Mutating a nanobody against a bacterial UPF0033 domain protein

Target, a bacterial UPF0033 domain-containing protein: MTTEVKIDKVLDVKGLVCPRPMVMTMNTLKTMEKGQVLHIMANDSSTKHSIPALCERSGYKLVEMKDESGSISFVIQK

Starting nanobody, numbered sequentially along the chain: QVQLVESGGGSVQAGGSLRLSCAASGTTSSLFFMGWFRQAPGKEREGVAALAASSGSTYYADSVKGRFTVSLDNAKNTVYLQMNSLKPEDTALYYCAASSAKVVPPGDERSWDYWGQGTQVTVSA

A model of the two together, with the target as the first chain:
């Protein structure tokens, strides 16, 4: 599946475990401008909690979260 | 170290098709992203298509969506660009690129570590 929204950065954190996927997500978003879109690929199950929580507390829009047999993807608009 | 070698360029009439290949060798297991860029005469190099090796996710420039398809053959360490419905404005030197970084901007060359020498694609009216 390809995303229909323009993706400004792509982050691959598959193979990494808590807290690295969340920390890398936070740091990547800090480099981005408001309104830009980040696509994240992960497989650590803790990301299903930590990344939505990051979005909520930081005011980022979680456009999409999908889990396909442990391959977890997120689309975030800063 | 990674080496990228493009092939499949050539001349074709508008509406035609070409398939570009990029054979990767060396420490290819370290690559997170592979993709294609192009540079027309007098223009800056622009991203055309990108592929995330771990997931198969693809990303395209708006100007080529629906006409170009990027794919990866893991067994051959080869990335392809299928170009259909070619237009004269697609004429350019096409480069294969790859990155060992965990984050890239798909349309911007600034995080891409490895580059091929380029293969010429010419589309005549």
């Amino acid at each position: 599946m390809t995303t229909e929204v323009k993706i400004d950065k792509v982050l691959d954190v598959k193979g990494l475990v808590c807290p690295r996927p969340m920390v890398m997500t936070m740091n990547t978003l800090k480099t981005m401008e408001k309104g830009q879109v980040l696509h994240i690929m992960a497989n650590d199950s803790s990301t299903k909690h930590s990344i939505p929580a990051l979005c909520e507390r930081s005011g980022y829009k979680l456009v999409e979260m999908k889990d396909e047999s442990g391959s977890i993807s997120f689309v975030i608009q800063k | 170290q990674v080496q990228l070698v493009e092939s499949g360029g050539g001349s074709v009439q508008a509406g035609g098709s070409l398939r570009l290949s990029c054979a990767a060798s060396g420490t290819t297991s370290s690559l997170f992203f592979m993709g294609w860029f192009r540079q027309a005469p007098g223009k800056e190099r622009e991203g055309v298509a990108a592929l995330a090796a771990s997931s198969g996710s693809t990303y395209y420039a708006d100007s080529v969506k629906g006409r170009f398809t990027v794919s990866l053959d893991n067994a051959k360490n080869t990335v392809y660009l299928q170009m259909n419905s070619l237009k004269p404005e697609d004429t350019a030197l096409y480069y294969c690129a790859a990155s060992s970084a965990k984050v890239v901007p798909p349309g911007d060359e600034r995080s891409w570590d490895y580059w091929g020498q380029g293969t010429q694609v010419t589309v005549s009216a």

Every structure and effect described here is a computer prediction, not a measurement.

Step 1 is p.Val104Leu, in CDR3, where the valine's backbone hydrogen-bonds to that of target Val10. Would this count as affinity maturation?

Result: No, predicted affinity erodes sharply. No reliable bound structure emerges. Leucine could make the same backbone bond, so its longer side chain may be the difficulty. The starting sequence remains the working design.

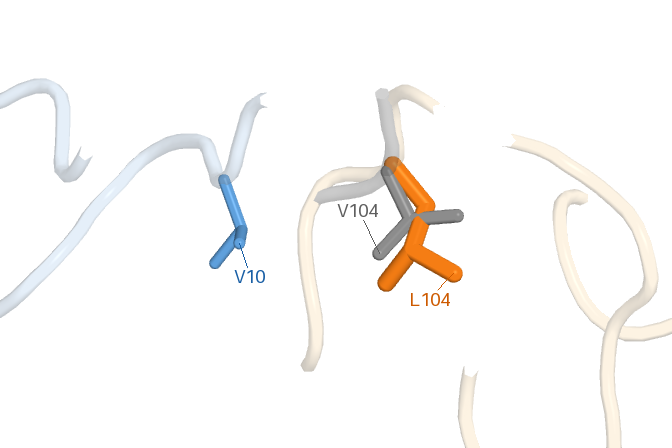
p.Val104Leu beside target Val10, with the old side chain gray, the new one orange and target residues blue. Each close-up shows one of several predicted models, with close polar atoms joined by dashes; the discussion ignores those that don't recur across predictions.

Step 2 is p.Ala52Leu, in CDR2, where alanine rests against target Met41. What binding outcome is expected?

Result: Likely much impaired relative to the working design. The model cannot place this variant with confidence. Alanine already reaches the methionine, which suggests little room for more.

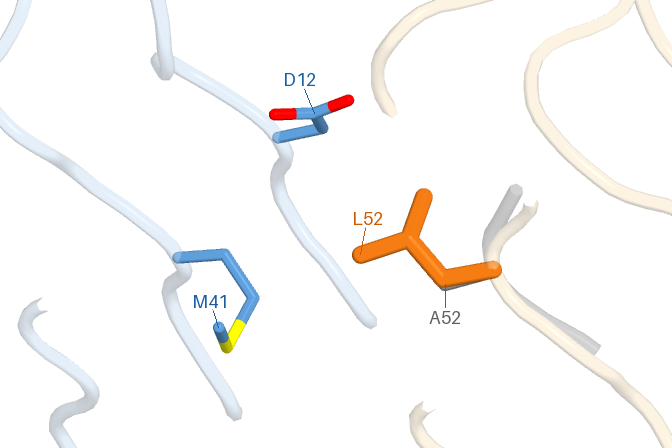
p.Ala52Leu with target Asp12 and Met41.

Step 3 is p.Ala52Tyr/p.Pro105His. Ala52 meets target Met41, while Pro105 in CDR3 only grazes target Asp8 and Lys9. Is this a stronger or weaker candidate?

Result: Far weaker, the prediction suggests, with no dependable binding mode. Crowding at position 52 would fit step 2, but the two mutations cannot be judged separately.

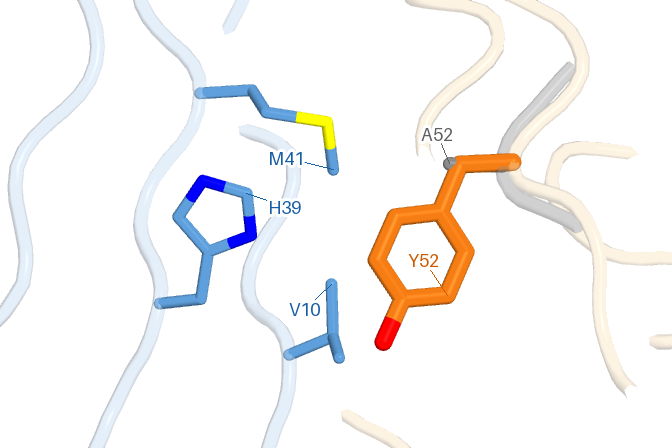
p.Ala52Tyr overlaid on the earlier pose, with target Val10, His39 and Met41.

Step 4 is p.Pro106Arg, replacing a CDR3 proline that lies against target Val10. Is the variant a stronger binder?

Result: No, it is predicted to be much weaker, and its placement is uncertain. Proline restricts the backbone, and in this sequence the loop may depend on that stiffness.

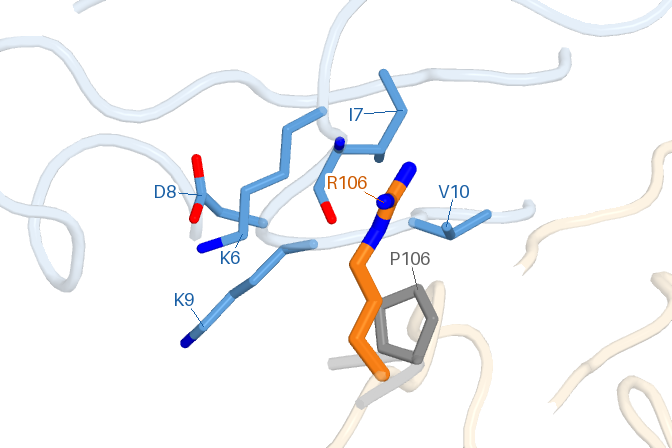
p.Pro106Arg overlaid on the earlier pose, with target Ile7, Asp8, Lys9 and Val10.

Step 5 is p.Val104Glu, at the residue whose backbone pairs with target Val10. Does it mature affinity?

Result: No, computed affinity falls steeply, and no convincing complex forms. Both a longer hydrophobic residue and an acidic one now fare badly here, hinting that valine's compact shape matters.

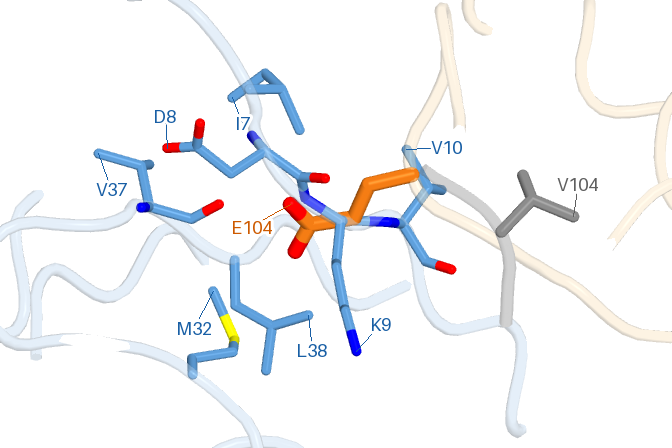
p.Val104Glu overlaid on the earlier pose, with target Asp8, Lys9, Val10 and Leu38.

Step 6 is p.Val103Leu, in CDR3, where valine lies along the target strand at Lys9, Val10 and Leu11. How is binding expected to compare?

Result: Likely greatly improved. Leu103 keeps target Lys9 and Leu11, gives up Val10 and reaches Thr28 on a helix. Its extra length probably fills space between strand and helix. This becomes the working design.

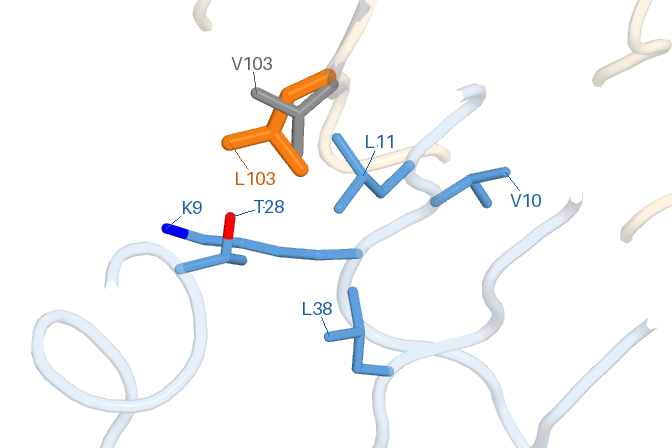
p.Val103Leu with target Lys9, Val10, Leu11 and Thr28.

Step 7 tries p.Pro106Arg with Leu103 in place; the proline now touches target Lys9 as well as Val10. Does this make a stronger or weaker candidate?

Result: Much weaker, according to the model, which finds no trustworthy pose. Leu103 alone is apparently not enough to accommodate the arginine.

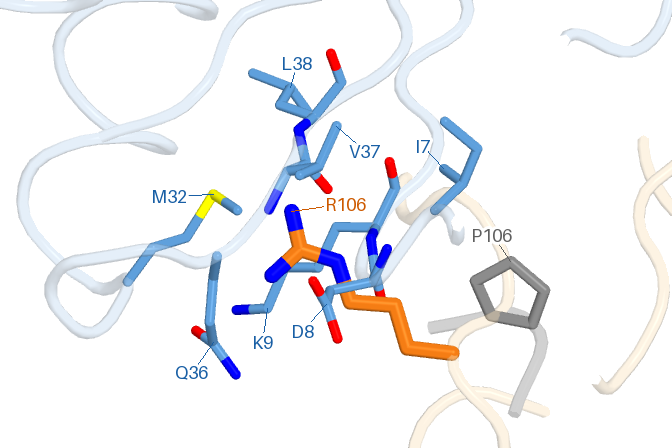
p.Pro106Arg overlaid on the earlier pose, with target Ile7, Asp8 and Lys9.

Step 8 is p.Thr58Leu/p.Tyr59Asn, in CDR2. Thr58 has no consistent contact, whereas Tyr59 covers target Ile7, Val10 and His39 and hydrogen-bonds to the histidine. Is binding stronger?

Result: No, it is expected to be far weaker, and the complex is poorly defined. Losing the broad aromatic ring is a plausible cause, though neither mutation is tested alone.

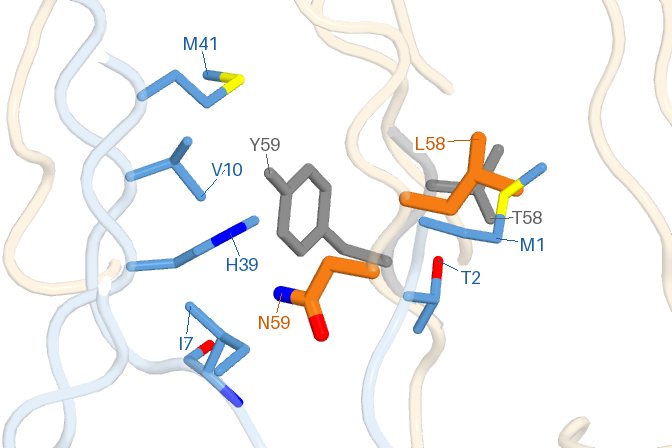
p.Thr58Leu/p.Tyr59Asn overlaid on the earlier pose, with target Ile7, Val10 and His39.

Step 9 is p.Phe32Asn/p.Phe33Ile, in CDR1. Phe32 leans on target Asp12, and Phe33 on target Val10 and Met41. Would this be an affinity-maturing change?

Result: No, modelled affinity drops heavily, with no reliable pose. The smaller side chains probably cover the target's strands less well, but each one's share is unknown.

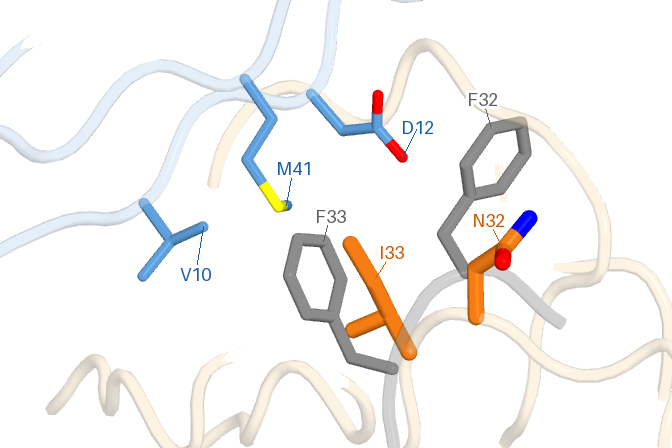
p.Phe32Asn/p.Phe33Ile with target Val10, Asp12 and Met41.

Step 10 is p.Ser54Gln/p.Pro106Gly. Ser54 in CDR2 hydrogen-bonds to target Asp12 and touches Lys14; Pro106 contacts target Lys9 and Val10. What is the expected effect on binding?

Result: Likely severely impaired, with the nanobody's position unresolved. Glutamine may be too long to reproduce the serine's bond, and glycine may loosen CDR3. Either could be responsible.

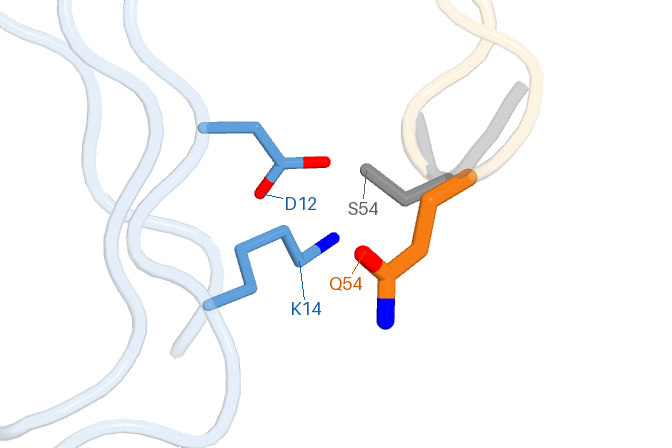
p.Ser54Gln overlaid on the earlier pose, with target Asp12 and Lys14.

Step 11 is p.Pro105Asp, replacing the proline that skims target Asp8 and Lys9. Is the candidate stronger or weaker?

Result: Stronger, by prediction. Asp105 still only brushes those residues, and the contacts shift elsewhere. Binder Ser54 gains a backbone hydrogen bond to target Lys14, binder Ser55 meets target Met41, and binder Val104 settles against target Val10, while binder Pro106 leaves target Lys9. Attraction to that lysine may help, but no salt bridge appears, so a subtle reseating is also plausible. Asp105 joins the working design.

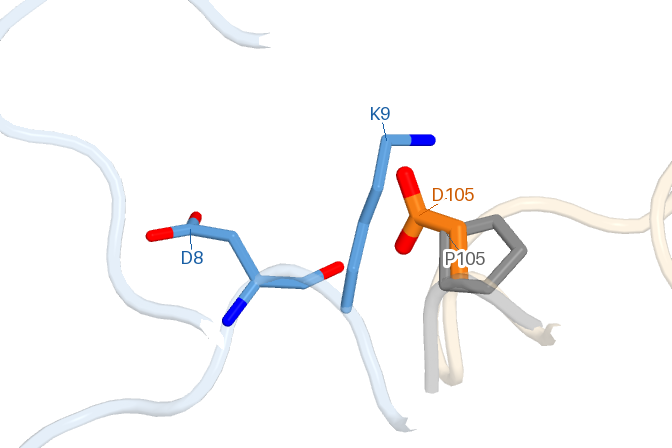
p.Pro105Asp with target Asp8 and Lys9.

Step 12 is p.Ser54Asp, where serine hydrogen-bonds to target Asp12 and, through backbone, to Lys14. Does the variant bind more strongly?

Result: No, far more weakly in the model. Asp54 touches target Lys14 but makes neither bond, and binder Phe32 loses target Asp12. Replacing a hydroxyl donor with a carboxylate probably sets two negative charges against each other.

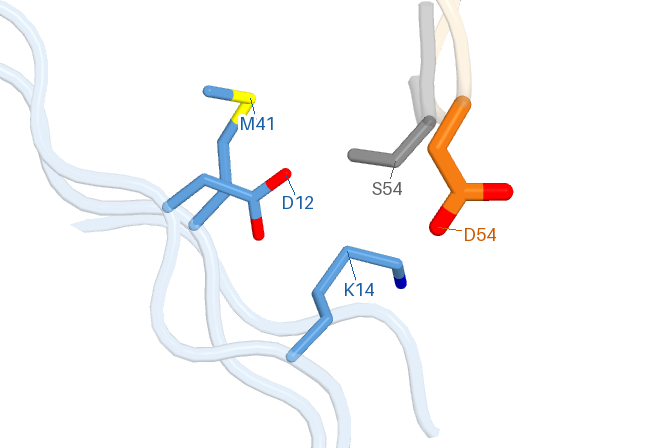
p.Ser54Asp with target Asp12, Lys14 and Met41.

Step 13 is p.Phe32Tyr/p.Tyr59Gln. Phe32 rests on target Asp12, and Tyr59 spans target Ile7, Val10 and His39. Does the pair mature affinity?

Result: No, it greatly erodes predicted affinity. Tyr32 hardly reaches target Asp12, and Gln59 keeps only Ile7, losing the His39 hydrogen bond. Binder Ser54 and Ser55 also lose the contacts gained in step 11. As in step 8, removing the ring at 59 looks costly, although a second mutation again clouds the reading.

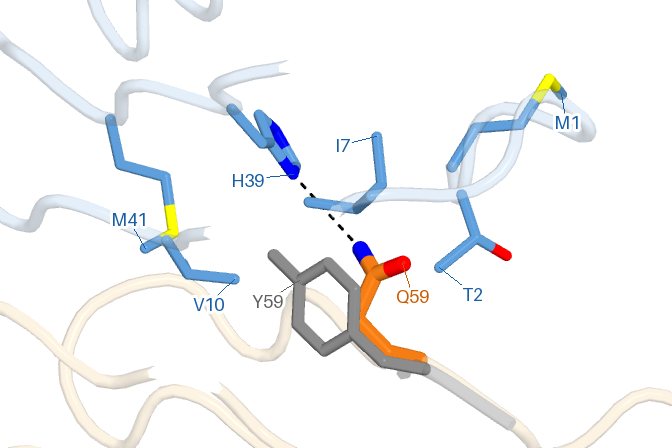
p.Tyr59Gln with target Ile7, Val10 and His39.

Step 14 is p.Lys102Trp, in CDR3. The lysine pairs backbones with target Asp12 and lies against target Leu16 and Met24. What binding outcome should be expected?

Result: Likely much impaired. Trp102 retains the backbone bond and Met24 but loses Leu16, and binder Ser54 loses its bond to target Lys14. Despite the hydrophobic neighbours, this site seems to prefer a flexible, positively charged chain to a rigid ring.

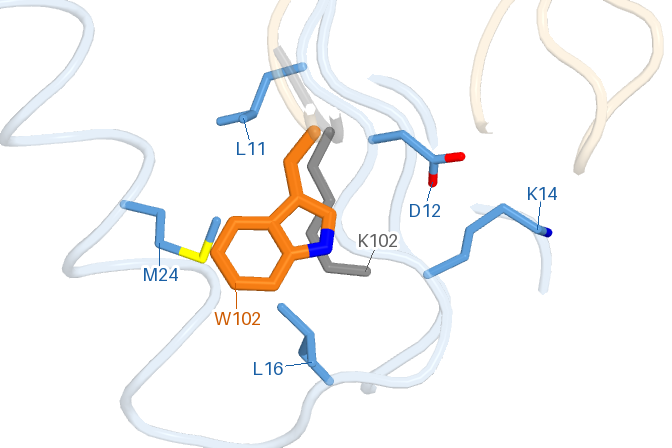
p.Lys102Trp with target Asp12, Lys14, Leu16 and Met24.

Step 15 is p.Lys102Arg/p.Pro106Arg. Lys102 contacts target Asp12, Leu16 and Met24, and Pro106 contacts target Val10. Is this a stronger or weaker candidate?

Result: Stronger, the model suggests. Arg102 keeps the lysine's contacts, presses against target Asp12 and adds hydrogen bonds to the backbone of Asp12 and Lys14. Arg106 lies against target Ile7 and Val10, hydrogen-bonds to the Ile7 backbone and pairs backbones with Asp8. Binder Asp105 now forms a salt bridge with target Lys9, while binder Ser55 and Val104 lose their packing contacts.

Arginine offers several hydrogen-bond donors, and replacing proline frees a backbone NH, which may explain the new bonds. Since p.Pro106Arg fares badly in steps 4 and 7, it may need Asp105, Arg102 or both. Neither arginine can be credited alone, and both enter the working design.

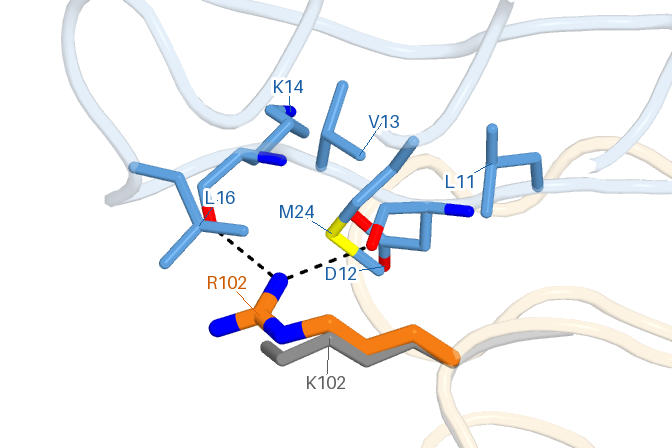
p.Lys102Arg with target Asp12, Lys14, Leu16 and Met24.

Step 16 is p.Val104Ala, where valine's backbone still bonds to target Val10. Is the variant a stronger binder?

Result: No, it is predicted to be weaker. The backbone bond survives, so the contacts do not explain the decline. Valine's beta-branching may favor the extended shape needed for strand pairing, which would also fit the leucine and glutamate results. Val104 stays.

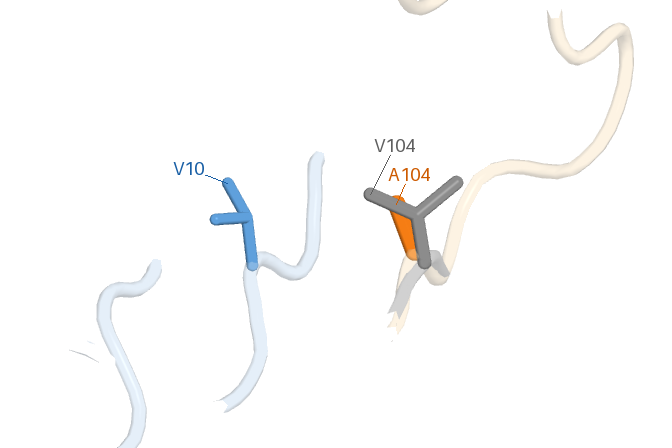
p.Val104Ala beside target Val10.

The best design carries p.Lys102Arg/p.Val103Leu/p.Pro105Asp/p.Pro106Arg. It has a confidently modelled interface and is predicted to bind far better than the start.

Its sequence: QVQLVESGGGSVQAGGSLRLSCAASGTTSSLFFMGWFRQAPGKEREGVAALAASSGSTYYADSVKGRFTVSLDNAKNTVYLQMNSLKPEDTALYYCAASSARLVDRGDERSWDYWGQGTQVTVSA

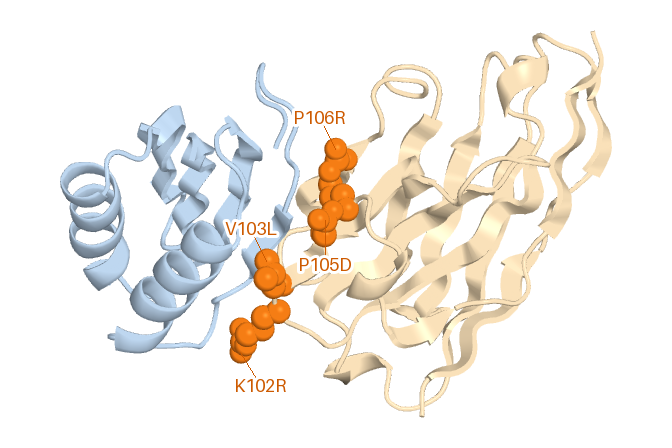
The final complex, with the target pale blue, the binder pale orange and the side chains changed from the start as orange spheres.

What does this target want from a binder? The predictions favor a CDR3 that runs along the target's Asp8 to Asp12 stretch, bonding backbone to backbone through binder positions 102, 104 and 106. They favor valine at 104 and leucine at 103, long enough to reach target Thr28. Aspartate suits 105, near target Lys9. Arginines at 102 and 106, gained together with Asp105 present, supply hydrogen bonds to the target backbone.

In CDR1 and CDR2, the predictions favor keeping Phe32 against target Asp12, Phe33 over target Val10 and Met41, and Tyr59 over target Ile7, Val10 and His39, although this evidence comes from paired mutations. They also favor a small residue at 52 beside target Met41, and serine at 54 for target Asp12. They argue against bulk at 52, an acid at 54, tryptophan at 102, leucine, glutamate or alanine at 104, and replacing Pro106 without supporting changes in the loop.